User: The target is a STAS domain-containing protein from Bacillales.

Target sequence: MDYRATEANGQATLFFVGELDMAVGDRVGELLQQYGGRNQSVTVDFQGVSFVDSSGIGSLFFTTKELLAMGKQVEIVNVREEILDILGVLGFTEALGIAVGKVGETRV

Starting nanobody, numbered sequentially: QLQLVESGGGLVQAGGSMRLSCAASGTISTYEMGWHRQAPGKQRELVAKIFVRRTKYDDSVKGRFTISRDNTKNTVYLQMNSLKVEDTAVYYCAAQAWYDPDWAYWGQGTQVTVSS

Here is the predicted structure of the unmutated complex.
């Protein structure tokens, strides 16, 4: 899995590309902690994410929860419908209380 | 604690088919469910897994095996077609909570023996 990041004015955006699974879960967590720790808000862009498994989603969940506990803002955008359905089954969005946007939706 | 019980194993001729079942003691809808196997003298290996509706397979079984789930019956299946002698192993059902990186729940295993 690859990523790209942009940072400006206390805001970071992480663009992940590929499969979010056990092989990359630790790295995703580390990147979120790194960029979230030095910024006020983090946007996680899912446009390039084609597959998720339980380990990958778990890593994202716990690291996001940690950032929220530190007073940071986190949102997830451009989630493909298939992946958004998975997050819905898990209650992911409700458990974190964050904004999760489908591909092509305007950020709220 | 989720309890898992496999069934459906046995002896089958090469080229034949067999369906394994894994009955869970509780709701499995948010678990990643998987079938692992262990041949004599080998390490246990993941064969197939299913998370919600997404499946993944080991290359050695792709196109021959199909994992599926019925959440209303808390049951996971492994349909095995075109069986080979190399598929001989003890097959284990396993479950992983999406918030836990480990396969925490395992069945007792069911023997599958493929004869030539």

Expert: All structures and effects described here are a model's predictions, plausible but unconfirmed by experiment.

User: The first step mutates the binder from F to L at position 51, in CDR2. What happens?

Expert: The starting design has no reliable pose, so its contacts are unknown. Computed binding goes up sharply, making this the current lead. L51 rests against target D53, I86 and L90, where a smaller hydrophobic side chain may fit better.

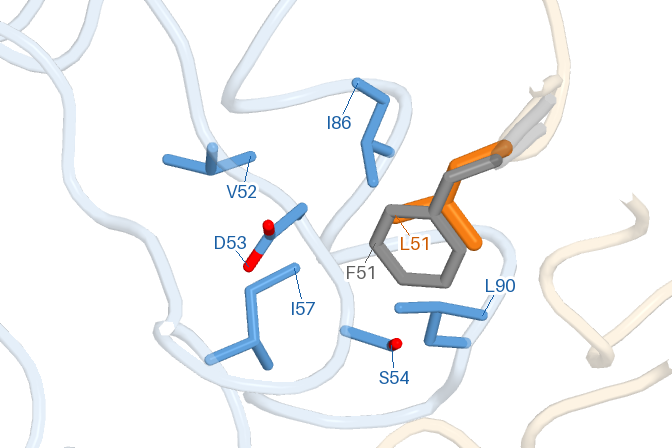
F to L at position 51 (old side chain gray, new orange), with target D53, I86 and L90 in blue. Throughout, dashed lines are the polar contacts of just the one model drawn; the description keeps to bonds found in a majority of the models.

User: In CDR1, E32 hydrogen-bonds to target S54, close to the like-charged D53. What about E to L at position 32?

Expert: This is expected to be a much weaker binder, and is dropped. No dependable pose remains, suggesting that the hydrogen bonds outweigh any repulsion.

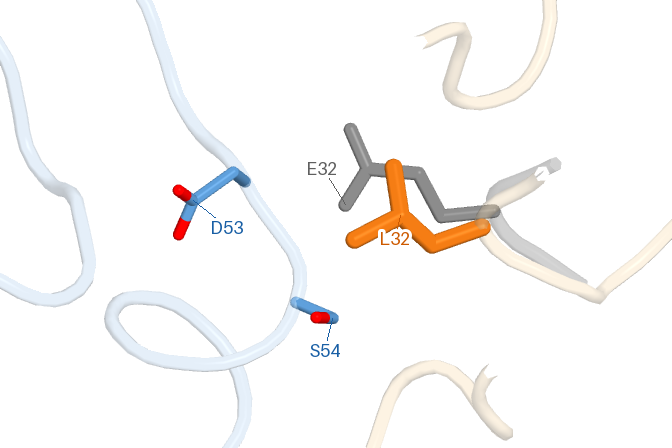
E to L at position 32, beside target D53 and S54.

User: Next come L to F at position 51 and, in CDR3, W to F at position 98 and W to Y at position 103.

Expert: L51 touches target D53, I86 and L90; W98 meets target S54, I57, G58, F61 and L90; W103 has no lasting contact. Computed binding goes down, so the current lead stays. Both phenylalanines keep the packing, but a backbone hydrogen bond to target G58 disappears. No single mutation can be blamed.

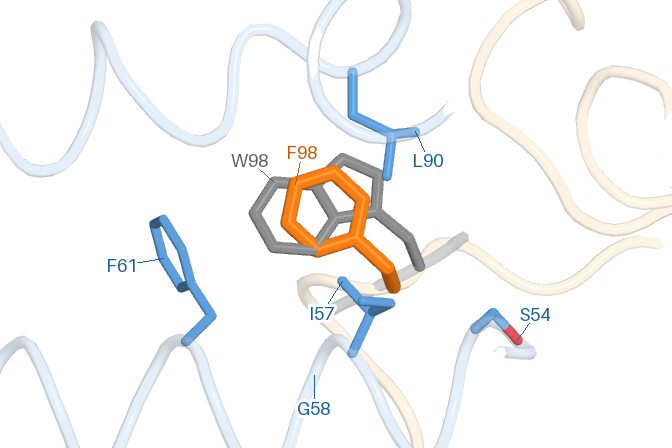
W to F at position 98, among target I57, G58, F61 and L90.

User: And K to N at position 56, in CDR2?

Expert: K56 forms a salt bridge with target E19 and lies against target F51. The variant is expected to be a weaker binder, so lysine stays. Neutral asparagine keeps the packing but loses the bridge, the likely cost.

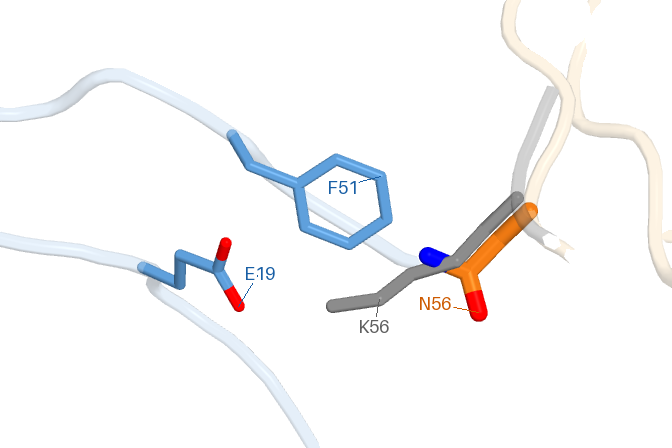
K to N at position 56, near target E19 and F51.

User: What about E to N at position 32 with K to Q at position 56?

Expert: The old residues bond to target S54 and E19, respectively. Computed binding goes down steeply, and neither mutation is kept. The pose becomes uncertain, perhaps because two polar anchors change together.

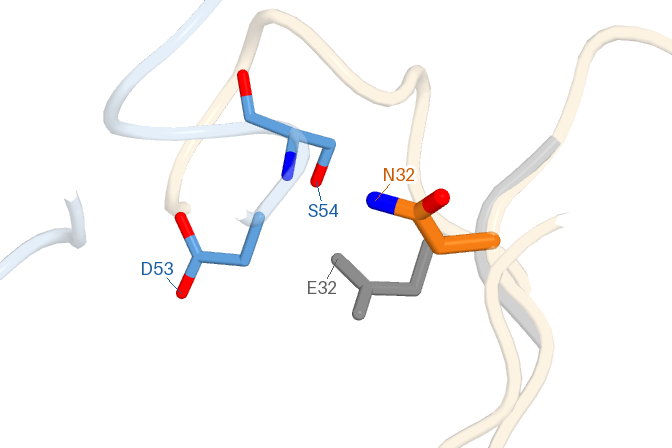
E to N at position 32, overlaid on the earlier pose beside target D53 and S54.

User: How about R to L at position 54, in CDR2, with Q to W at position 96, in CDR3?

Expert: R54 leans on target F51 and I86, while Q96 touches target S54 and hydrogen-bonds to S55. This is expected to be a stronger binder and becomes the current lead. L54 keeps both hydrophobic partners, which may suit leucine better, while W96 only grazes target S54. Either mutation could be responsible.

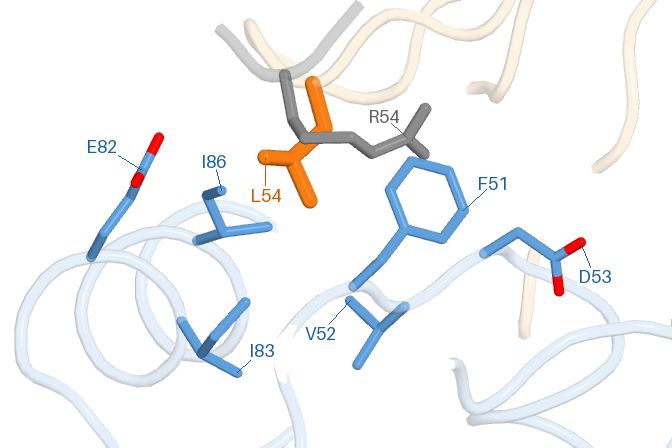
R to L at position 54, near target F51 and I86.

User: Next are E to H at position 32 and W to I at position 98.

Expert: E32 bonds to target S54, and W98 covers a patch including target I57, F61, L90 and F92. Computed binding goes far down, leaving the current lead unchanged. No convincing pose emerges; lost hydrogen bonds, lost aromatic bulk or both could explain it.

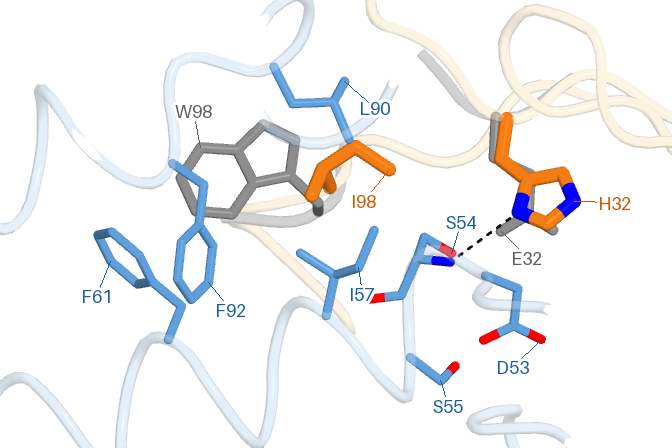
E to H at position 32 and W to I at position 98, with target S54, I57, F61 and L90.

User: What of W to F at position 98, Y to L at position 99 and D to E at position 100?

Expert: W98 covers that same patch, Y99 brushes target F62, and D100 has no stable partner. Computed binding goes up, and all three mutations join the current lead. F98 retains target I57, F61, L90 and F92, L99 meets target F61 and F62, and E100 stays free. Leucine's closer packing may help, though its effect is not isolated.

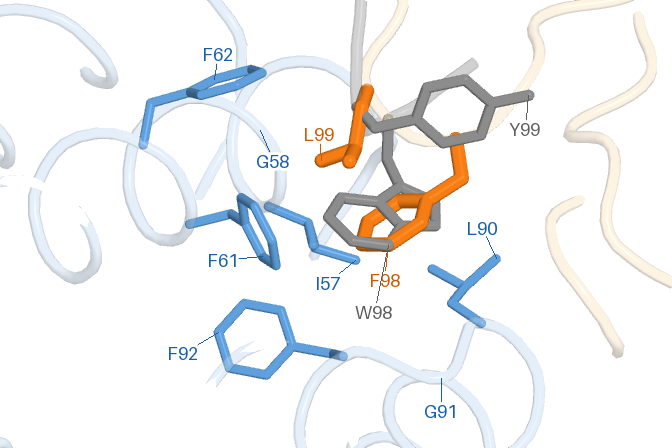
W to F at position 98 and Y to L at position 99, with target I57, F61, F62 and F92.

User: And L to R at position 54, W to I at position 96 and E to D at position 100?

Expert: In the current lead, L54 touches target F51, V52 and I86, W96 now lies across target M22, S54 and S55, and E100 is free. A much weaker binder is expected, so these are discarded. R54 gains a salt bridge to target E82, but I96 loses target M22, and D100 only skims target S55. Binder E32 also loses a hydrogen bond. The losses apparently outweigh the bridge.

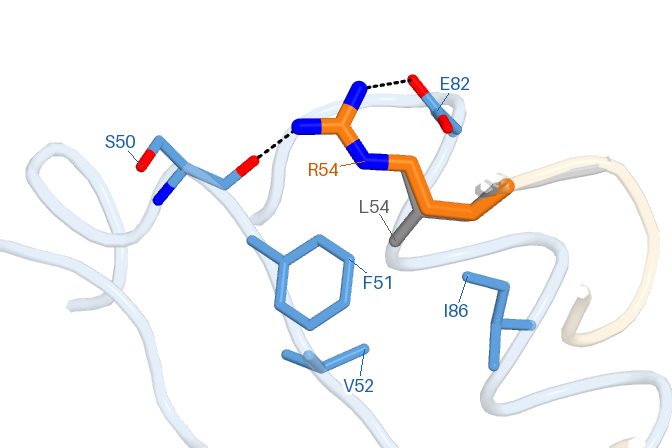
L to R at position 54, with target S50, F51 and E82.

User: What about L to N at position 51, V to F at position 52 and W to Q at position 96?

Expert: Binder L51 and V52 together cover target D53, I86 and V89; W96 covers target M22, S54 and S55. Computed binding goes down heavily, and the current lead stands. The pose is unresolved, but added polarity or bulk could disturb the fit around target I86.

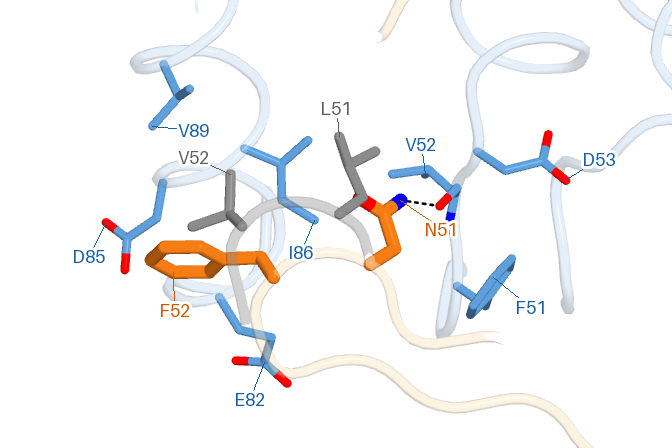
L to N at position 51 and V to F at position 52, near target D53, I86 and V89.

User: Next are F to I at position 98 and L to M at position 99.

Expert: F98 sits on target I57, F61, L90 and F92, and L99 on target F61 and F62. The variant is expected to be a far weaker binder and is set aside. M99 keeps its partners, but I98 reaches only target S54 and I57, suggesting that the ring is needed to span the patch.

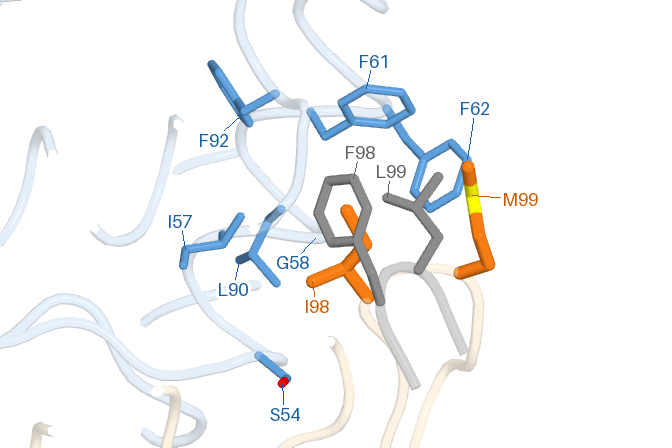
F to I at position 98 and L to M at position 99, with target I57, F61, F62 and L90.

User: What does W to I at position 96 do alone?

Expert: W96 contacts target M22, S54 and S55. Computed binding goes down, so tryptophan stays. Isoleucine scarcely reaches target S54 and is probably too small for this surface.

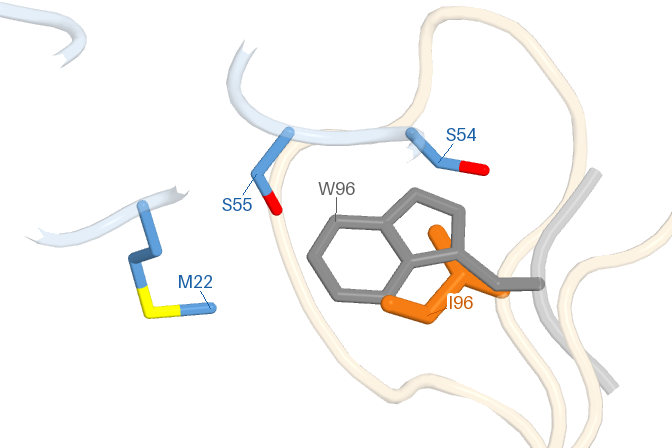
W to I at position 96, beside target M22, S54 and S55.

User: And W to Q at position 96, facing those same residues?

Expert: A weaker binder is expected, and W96 remains. Glutamine hydrogen-bonds to target S55 but misses M22, so broad packing seems worth more than that bond.

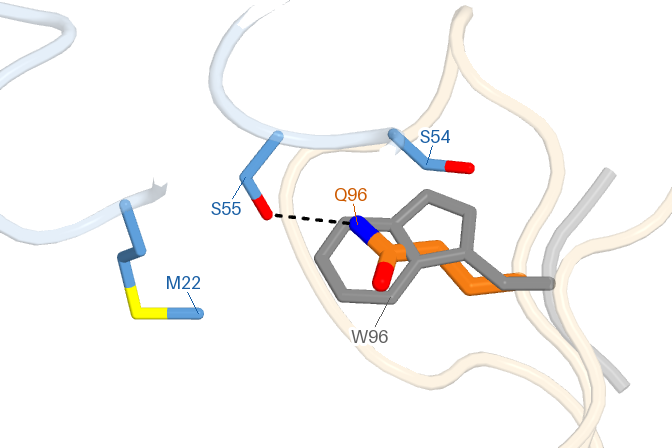
W to Q at position 96, beside target M22, S54 and S55.

User: How about L to R at position 54 with L to Y at position 99?

Expert: L54 touches target F51, V52 and I86; L99 touches target F61 and F62. Computed binding goes down, and both leucines stay. R54 pairs with target E82 but leaves target V52 and I86, while Y99 loses target F61. Reduced hydrophobic contact is the likely cause.

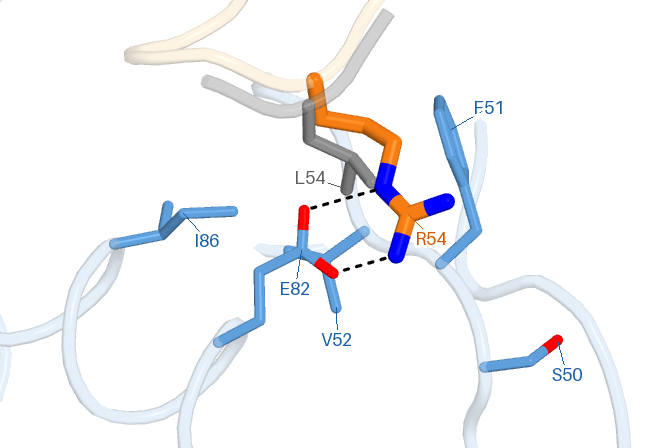
L to R at position 54, with target F51, V52, E82 and I86.

User: And W to I at position 96 with L to Y at position 99?

Expert: The old residues span target M22, S54 and S55, and target F61 and F62, respectively. This is expected to be a weaker binder and is not adopted. I96 keeps only target S54 and Y99 only target F62, again suggesting a cost from thinner packing.

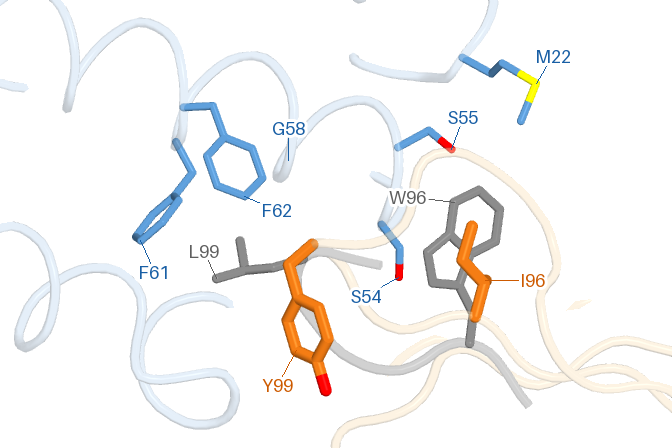
W to I at position 96 and L to Y at position 99, with target M22, S54, F61 and F62.

User: What about E to Y at position 32 with L to H at position 54?

Expert: E32 hydrogen-bonds to target S54, and L54 meets target F51, V52 and I86. Computed binding goes down sharply, so neither is kept. With no trustworthy pose the cause is unclear, though tyrosine may be unable to replace glutamate's bonds.

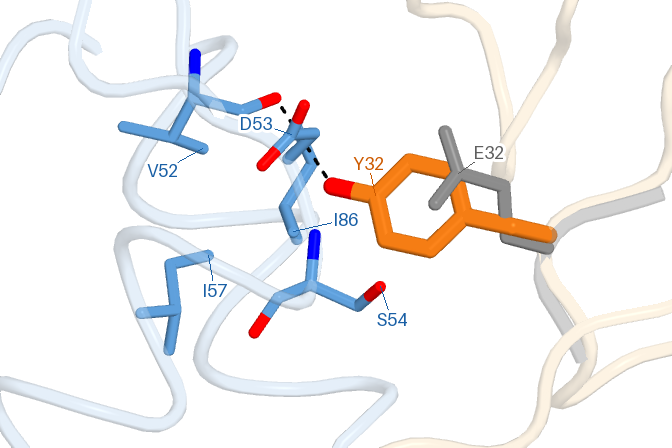
E to Y at position 32, near target D53 and S54.

User: Which design is best overall?

Expert: The current lead, expected to be a far stronger binder than the start, carries L51, L54, W96, F98, L99 and E100.

Final sequence: QLQLVESGGGLVQAGGSMRLSCAASGTISTYEMGWHRQAPGKQRELVAKILVRLTKYDDSVKGRFTISRDNTKNTVYLQMNSLKVEDTAVYYCAAWAFLEPDWAYWGQGTQVTVSS

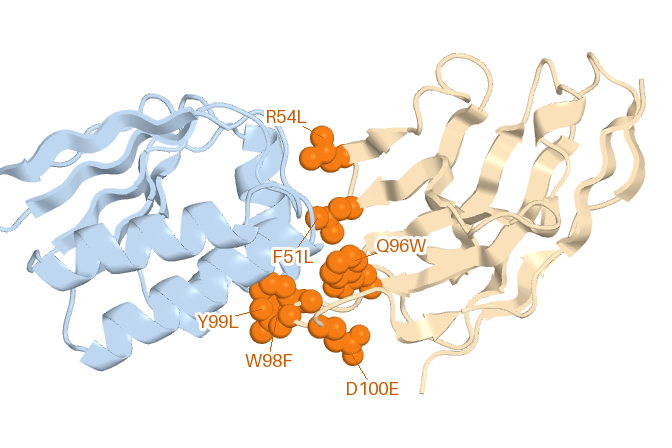
The final complex, with target pale blue, binder pale orange and mutated side chains as orange spheres.

User: What does this target want from a binder?

Expert: The predictions favor aliphatic side chains at binder positions 51, 52 and 54, around target I86. In CDR3 they favor tryptophan at 96 reaching target M22, an aromatic ring at 98 over target I57, F61, L90 and F92, and leucine at 99 against target F61 and F62.

They also favor keeping binder E32 bonded to target S54 and binder K56 paired with target E19. Binder K49 and R53 form salt bridges with target D53 and D85, though no step tests them. The predictions argue against replacing E32, shrinking position 96, removing the ring at 98, or trading hydrophobic contact at 54 for a salt bridge.